Target, the acetolactate synthase small subunit from Brevibacillus (possibly one domain of it): MNEQTIQMMVVNHPATFIRILGVYSRRGIRIDRMSINRADQQHLSNVRITVQCDSSMIDQLIKQLAKQIDVINVFKCSDRNIASKNNNQTKE

Starting binder, an antibody Fv: VH: QVQLVQSGAEVKKPGASVKVSCKGSGYIFINYNVHWVRQAPGQRLEWIGEILPKINSKRYNQKFKGRVTLTVDISASTAYMELSSLRSEDTAVYYCAREMDDSDGLEIWGQGTLVTVSS VL: DVVMTQSPLSLPVTPGEPASISCRSSQSLTLPGGISLLNWYLQKPGQSPQLLIYGASNRFSGVPDRFSGSGSGTDFTLKISRVEAEDVGVYYCMQTFSGTNTFGQGTKVEIK

All structures and binding outcomes described here were computed predictions, not measurements. Binder residues carry the prefix H: or L: for the heavy or light chain, and target residues carry none. Numbering runs sequentially along each chain and follows no antibody scheme.

The site centred on a helical stretch of the target from S56 to K67, together with the loop and strand that follow it and the nearby helical residues R26 and R27. Much of this surface was positively charged, and the starting heavy chain met it with acidic side chains. H:E50 formed a salt bridge with K63, H:E99 with both K63 and K67, and H:D102 with R26. The light chain laid nonpolar side chains against R27, M57 and Q60. Each mutant was made from the current lead, initially the starting design, and compared with it.

H:N31S, in CDR-H1, scored about level with the starting design. The asparagine had only grazed A66, K67 and I69, and the shorter serine still grazed the first two. A backbone hydrogen bond appeared elsewhere, between H:S103 and Q64, with no evident benefit. Either small polar residue seemed to serve at this peripheral position, and the asparagine stayed.

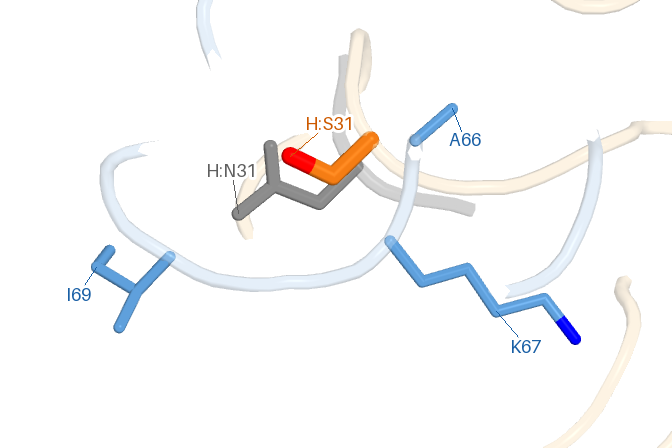
H:N31S beside target A66, K67 and I69, with the old side chain in gray, the new one in orange and target residues in blue. In every panel, a dashed line is a polar contact in that particular model; the text follows the consensus of the predictions, so the two can differ.

L:F97Y, in CDR-L3, scored above the starting design. Phenylalanine had made only faint contact with S56, whereas tyrosine packed against that residue, formed a backbone hydrogen bond with it, and hydrogen-bonded to D54. Tyrosine differs by a single hydroxyl, which probably let the ring reach a polar partner while keeping its shape. This mutant became the current lead.

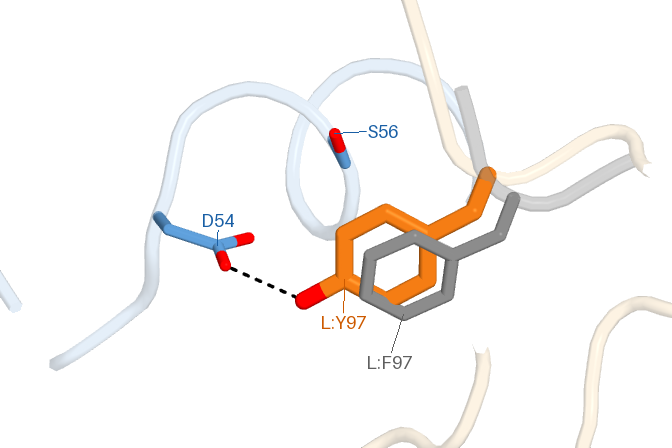
L:F97Y with target residues D54 and S56.

The CDR-H1 substitution H:N33V scored below the current lead. Asparagine had rested against K63, and valine rested against both K63 and K67. Elsewhere L:L31 gained packing with R27, but H:Y32 lost its packing with K67 and H:I55 with V74. Those losses may have outweighed the gains, or a polar amide may suit the neighbourhood of two lysines better than a branched hydrocarbon does. Valine was not kept.

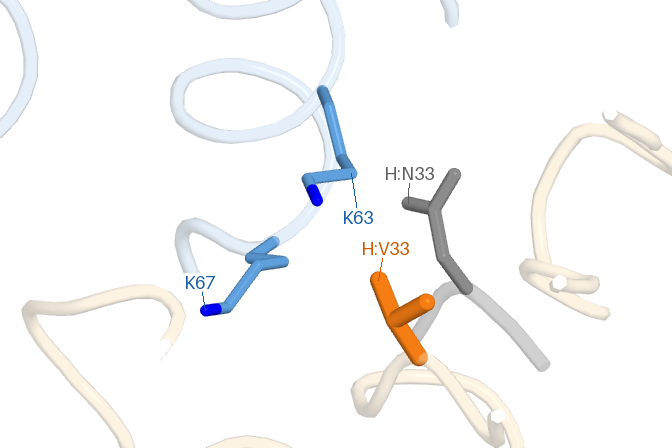
H:N33V next to the target lysines K63 and K67.

H:D104L, in CDR-H3, scored far below the current lead and was discarded. The aspartate had hydrogen-bonded to Q60. With leucine, the complex could not be modelled reliably, so there were no new contacts to read. A leucine side chain cannot make that bond, and it also removes a negative charge facing a basic surface. Either loss could have contributed.

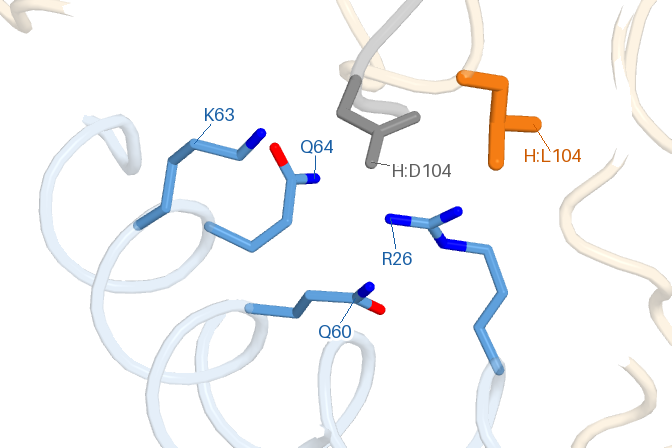
H:D104L among target residues R26, Q60, K63 and Q64.

With H:L52V, in CDR-H2, the design scored above the current lead. Leucine had packed against A66, while the shorter valine lay against K63. Its neighbours shifted too: H:N33 exchanged packing with K63 for a hydrogen bond to its backbone and packing with K67, and H:E50 gained packing with K63. In return, H:E99 gave up its salt bridge to K63 and H:Y32 its packing with K67. The smaller side chain plausibly let the loops settle more favorably around the helix. Valine was carried forward alongside L:Y97.

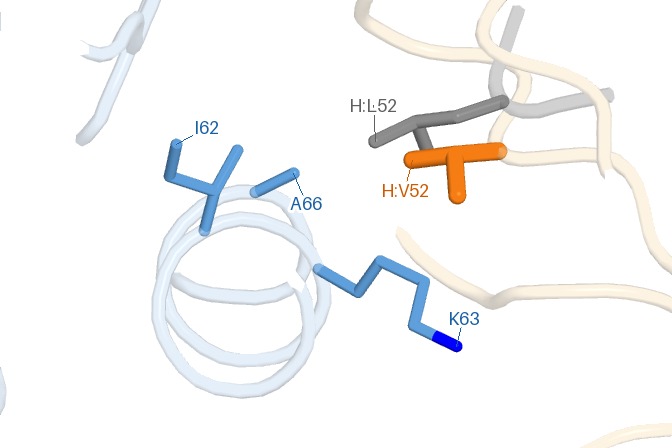
H:L52V with I62, K63 and A66 of the target.

H:K54L, also in CDR-H2, scored far below the current lead. The lysine had hydrogen-bonded to the backbones of A66, Q68 and V71 while packing against A66, V71 and I72. The leucine mutant gave no trustworthy placement on the target. Backbone carbonyls are often exposed where a helix ends, and a lysine amino group can engage several at once. Leucine has neither the reach nor the donors, which probably explains the drop. Lysine was retained.

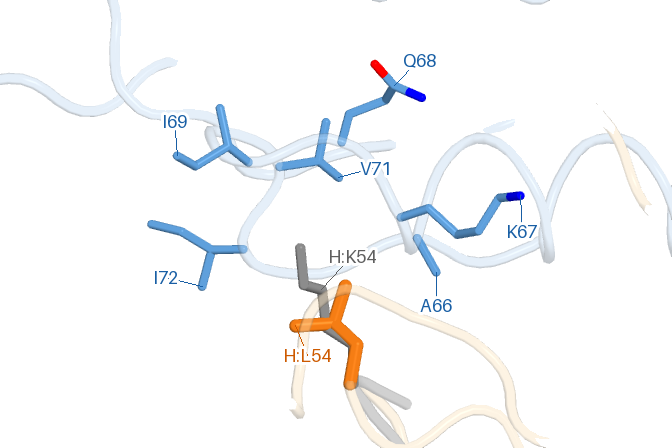
H:K54L laid onto the earlier design's pose, with target A66, K67, Q68, I69, V71 and I72.

The CDR-H3 mutant H:S103N scored on a par with the current lead and did not replace it. Serine and asparagine both made a backbone hydrogen bond to K67, and H:D101 gained one to the same residue. A bond made through the main chain can survive a change of side chain, which is the likely reason this polar exchange mattered so little.

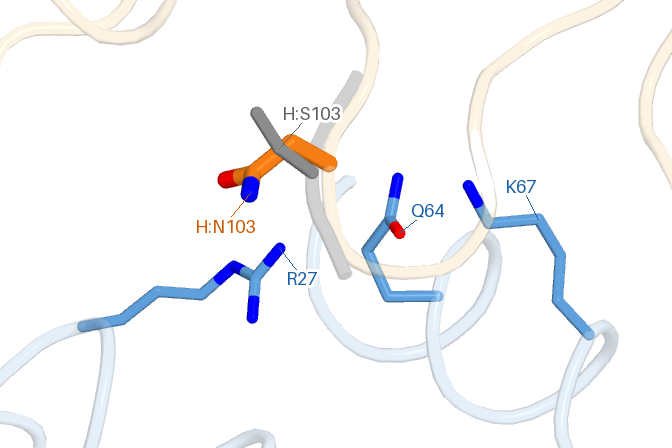
H:S103N shown with target R27, Q64 and K67.

L:Y97F, which restored the starting residue in CDR-L3, scored below the current lead. The hydrogen bond to D54 vanished with the hydroxyl, and phenylalanine merely brushed Q60. A backbone hydrogen bond gained between H:D101 and K67 did not compensate. Tyrosine had now been preferred with either leucine or valine at H:52, strengthening the inference that its hydroxyl aided predicted binding, and it stayed.

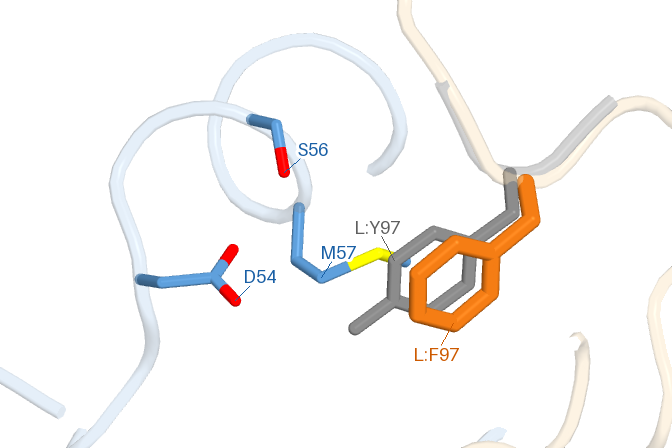
L:Y97F near target residues D54, S56 and M57.

H:Y32H, in CDR-H1, scored about the same as the current lead. Both rings made only glancing contact with K67, and the backbone hydrogen bond from H:D101 to K67 appeared again. Tyrosine seemed to be contributing little that a smaller, more polar ring could not supply. The lead was unchanged.

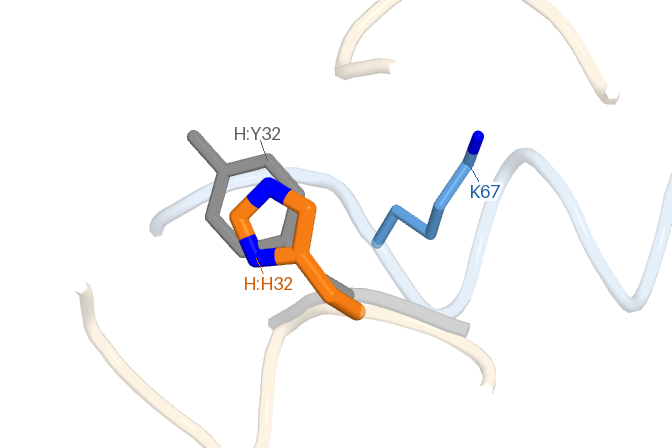
H:Y32H and the target's K67.

L:T96Y, in CDR-L3, scored below the current lead and was set aside. The backbone hydrogen bond to Q60 persisted, and H:D104 even gained a salt bridge with R27 and a hydrogen bond to Q64, so the contacts did not explain the decline. One possibility is that a large ring was hard to accommodate in place of a compact threonine.

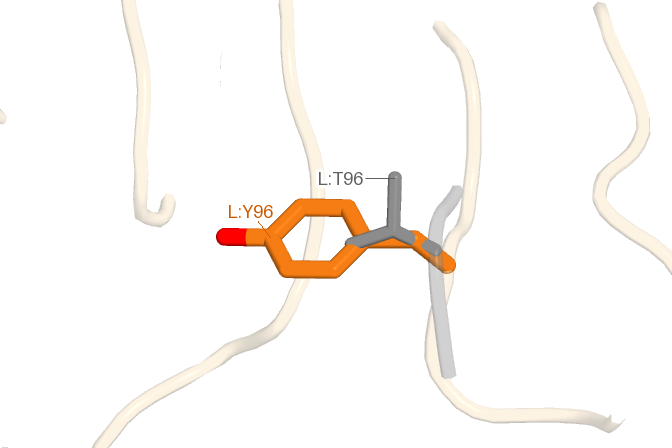
L:T96Y, with no target residue close enough to be drawn.

Removing a CDR-H3 side chain through H:S103G gave a mutant that scored below the current lead. Glycine kept the backbone hydrogen bond to K67, so no lost contact accounted for the result. Since asparagine had been tolerated here, the serine hydroxyl itself was unlikely to be essential. Glycine allows the main chain much more freedom and may have left the loop less well defined. Serine remained.

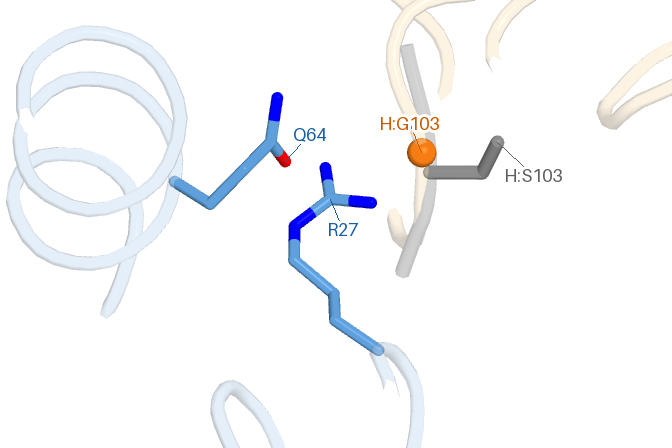
H:S103G with target residues R27 and Q64.

H:I28L, in CDR-H1, scored level with the current lead. Isoleucine had just reached I69, and its isomer leucine had no consistent contact with the target. Losing so marginal a contact apparently cost nothing, as might be expected at the rim of an interface. The substitution was not carried forward.

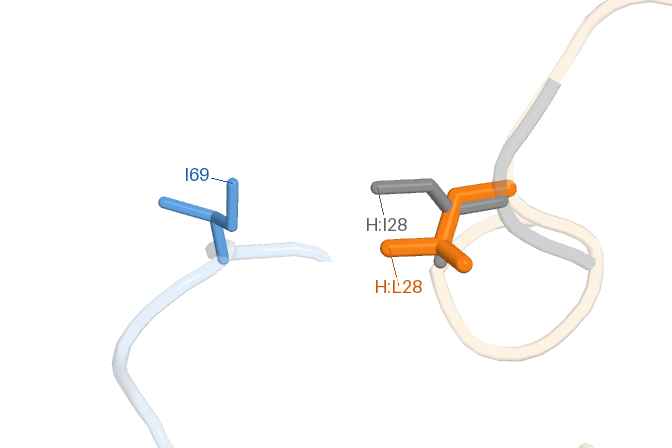
H:I28L shown with the target's I69.

The same exchange in CDR-H2, H:I55L, scored neither clearly above nor clearly below the current lead. Isoleucine had packed against V74 in the target's strand, whereas leucine packed against A66 in the helix. One hydrophobic contact seems to have stood in for another of similar value. The lead kept its isoleucine.

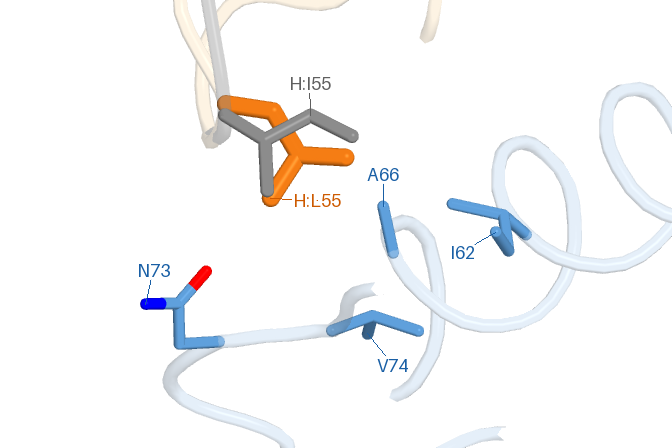
H:I55L amid target residues I62, A66, N73 and V74.

H:Y32Q, in CDR-H1, scored above the current lead. Glutamine, like tyrosine before it, only skimmed K67, and the contacts offered no explanation for the gain. Histidine had made no difference at this position, so simply being smaller than tyrosine was apparently not enough. A flexible amide may have sat more easily here than either ring, though that is conjecture. The current lead became H:Y32Q/H:L52V/L:F97Y.

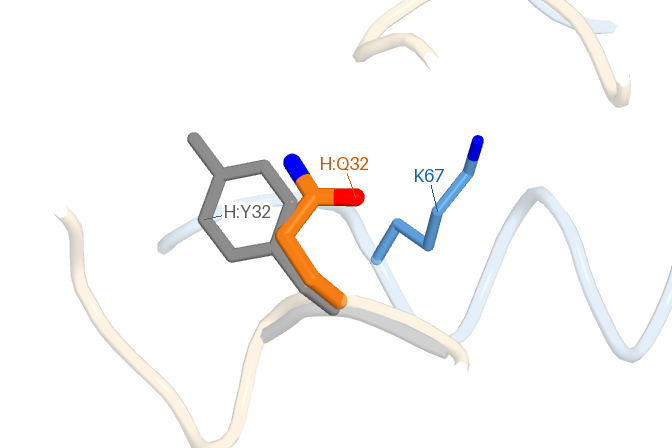
H:Y32Q beside K67 of the target.

In CDR-H3, H:S103D scored about even with this new lead and was not adopted. Aspartate preserved the backbone hydrogen bond to K67 but formed no new salt bridge, despite the basic residues nearby. Serine, asparagine and aspartate had thus all been acceptable where glycine was not. That pattern suggests that having a side chain mattered more here than its charge.

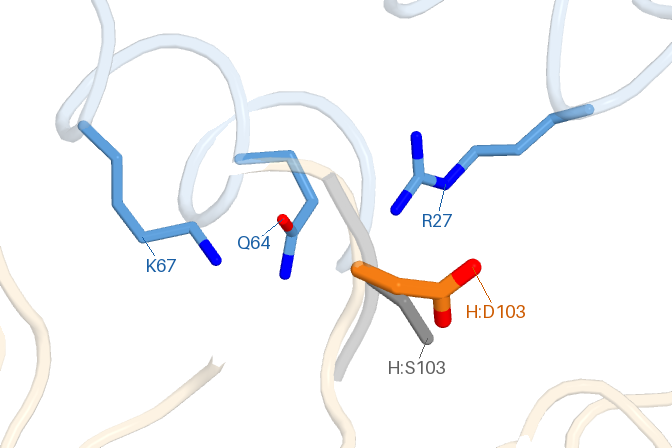
H:S103D with R27, Q64 and K67 of the target.

The CDR-L1 substitution L:L37I scored much like the current lead. Leucine by now made only slight contact with Q60, and isoleucine made no lasting contact at all. Elsewhere, H:R59 lost both its packing and its salt bridge with the target's D59. The unchanged standing suggested that neither this position nor that ion pair was decisive for predicted binding. Leucine was left in place.

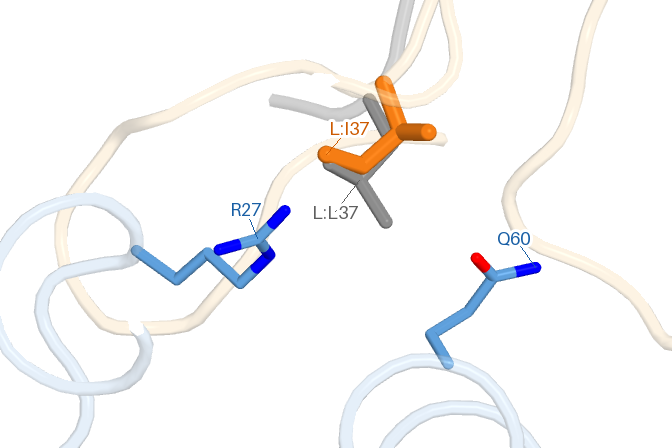
L:L37I with target residues R27 and Q60.

H:I55D, in CDR-H2, scored far below the current lead and was rejected. Isoleucine had lain against V74, and the aspartate mutant yielded no dependable model of the complex. Leucine had been tolerated here, so the position seemed to need nonpolar character more than an exact shape. A carboxylate pressed against V74 and A66 would have to shed water without gaining a charged partner, a likely reason for the large drop.

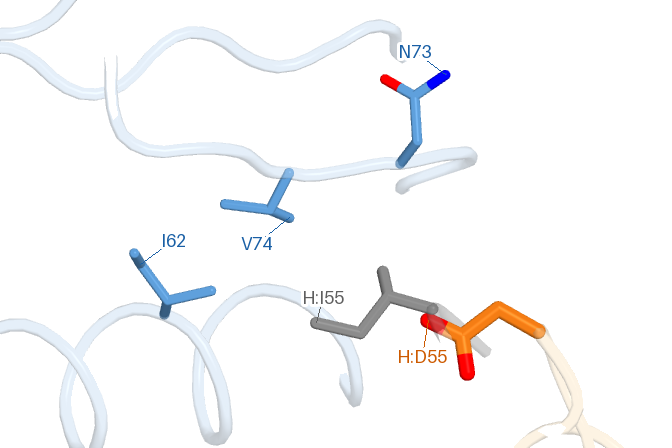
H:I55D shown with target I62, N73 and V74.

The best design overall was H:Y32Q/H:L52V/L:F97Y. It scored far above the starting design, and its interface was predicted with confidence.

Final sequence: VH: QVQLVQSGAEVKKPGASVKVSCKGSGYIFINQNVHWVRQAPGQRLEWIGEIVPKINSKRYNQKFKGRVTLTVDISASTAYMELSSLRSEDTAVYYCAREMDDSDGLEIWGQGTLVTVSS VL: DVVMTQSPLSLPVTPGEPASISCRSSQSLTLPGGISLLNWYLQKPGQSPQLLIYGASNRFSGVPDRFSGSGSGTDFTLKISRVEAEDVGVYYCMQTYSGTNTFGQGTKVEIK

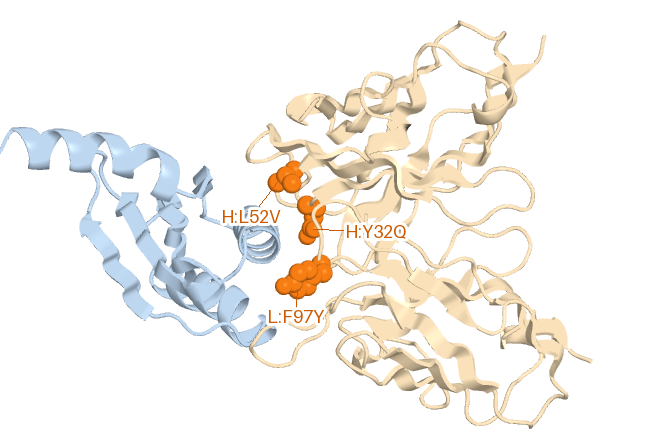
The whole final complex, with the target in pale blue, the binder in pale orange and the side chains that differ from the start as orange spheres.

Taken together, the predictions favored a binder that met the target's basic residues with well-placed acids: H:E50 at K63, H:E99 at K67 and H:D102 at R26. These three were never substituted, so their importance was inferred from contacts alone. The same was true of the nonpolar L:L31, L:P32 and L:I35, which together covered M1, R27 and M57. Backbone hydrogen bonds from H:M100, H:D101 and H:S103 further surrounded K67.

Among the positions tested, predicted binding depended most on a lysine at H:54 to engage the backbone at the end of the helix, a hydrophobic isoleucine or leucine at H:55 near V74 and A66, and aspartate rather than leucine at H:104, although that residue's early bond to Q60 was not among the final contacts. The predictions also favored tyrosine at L:97 to reach D54, a compact valine at H:52 against K63, asparagine at H:33 to bond with the K63 backbone and, for unclear reasons, glutamine at H:32. Conservative changes at H:28, H:31 and L:37 made little difference.

The changes to avoid were hydrophobic replacements for the polar residues at H:33, H:54 and H:104, loss of the hydroxyl at L:97, glycine at H:103 and a bulky ring at L:96. Even on this basic site, added negative charge was not favored for its own sake: aspartate brought no predicted gain at H:103 and a large predicted loss at H:55, where the target offered a nonpolar patch.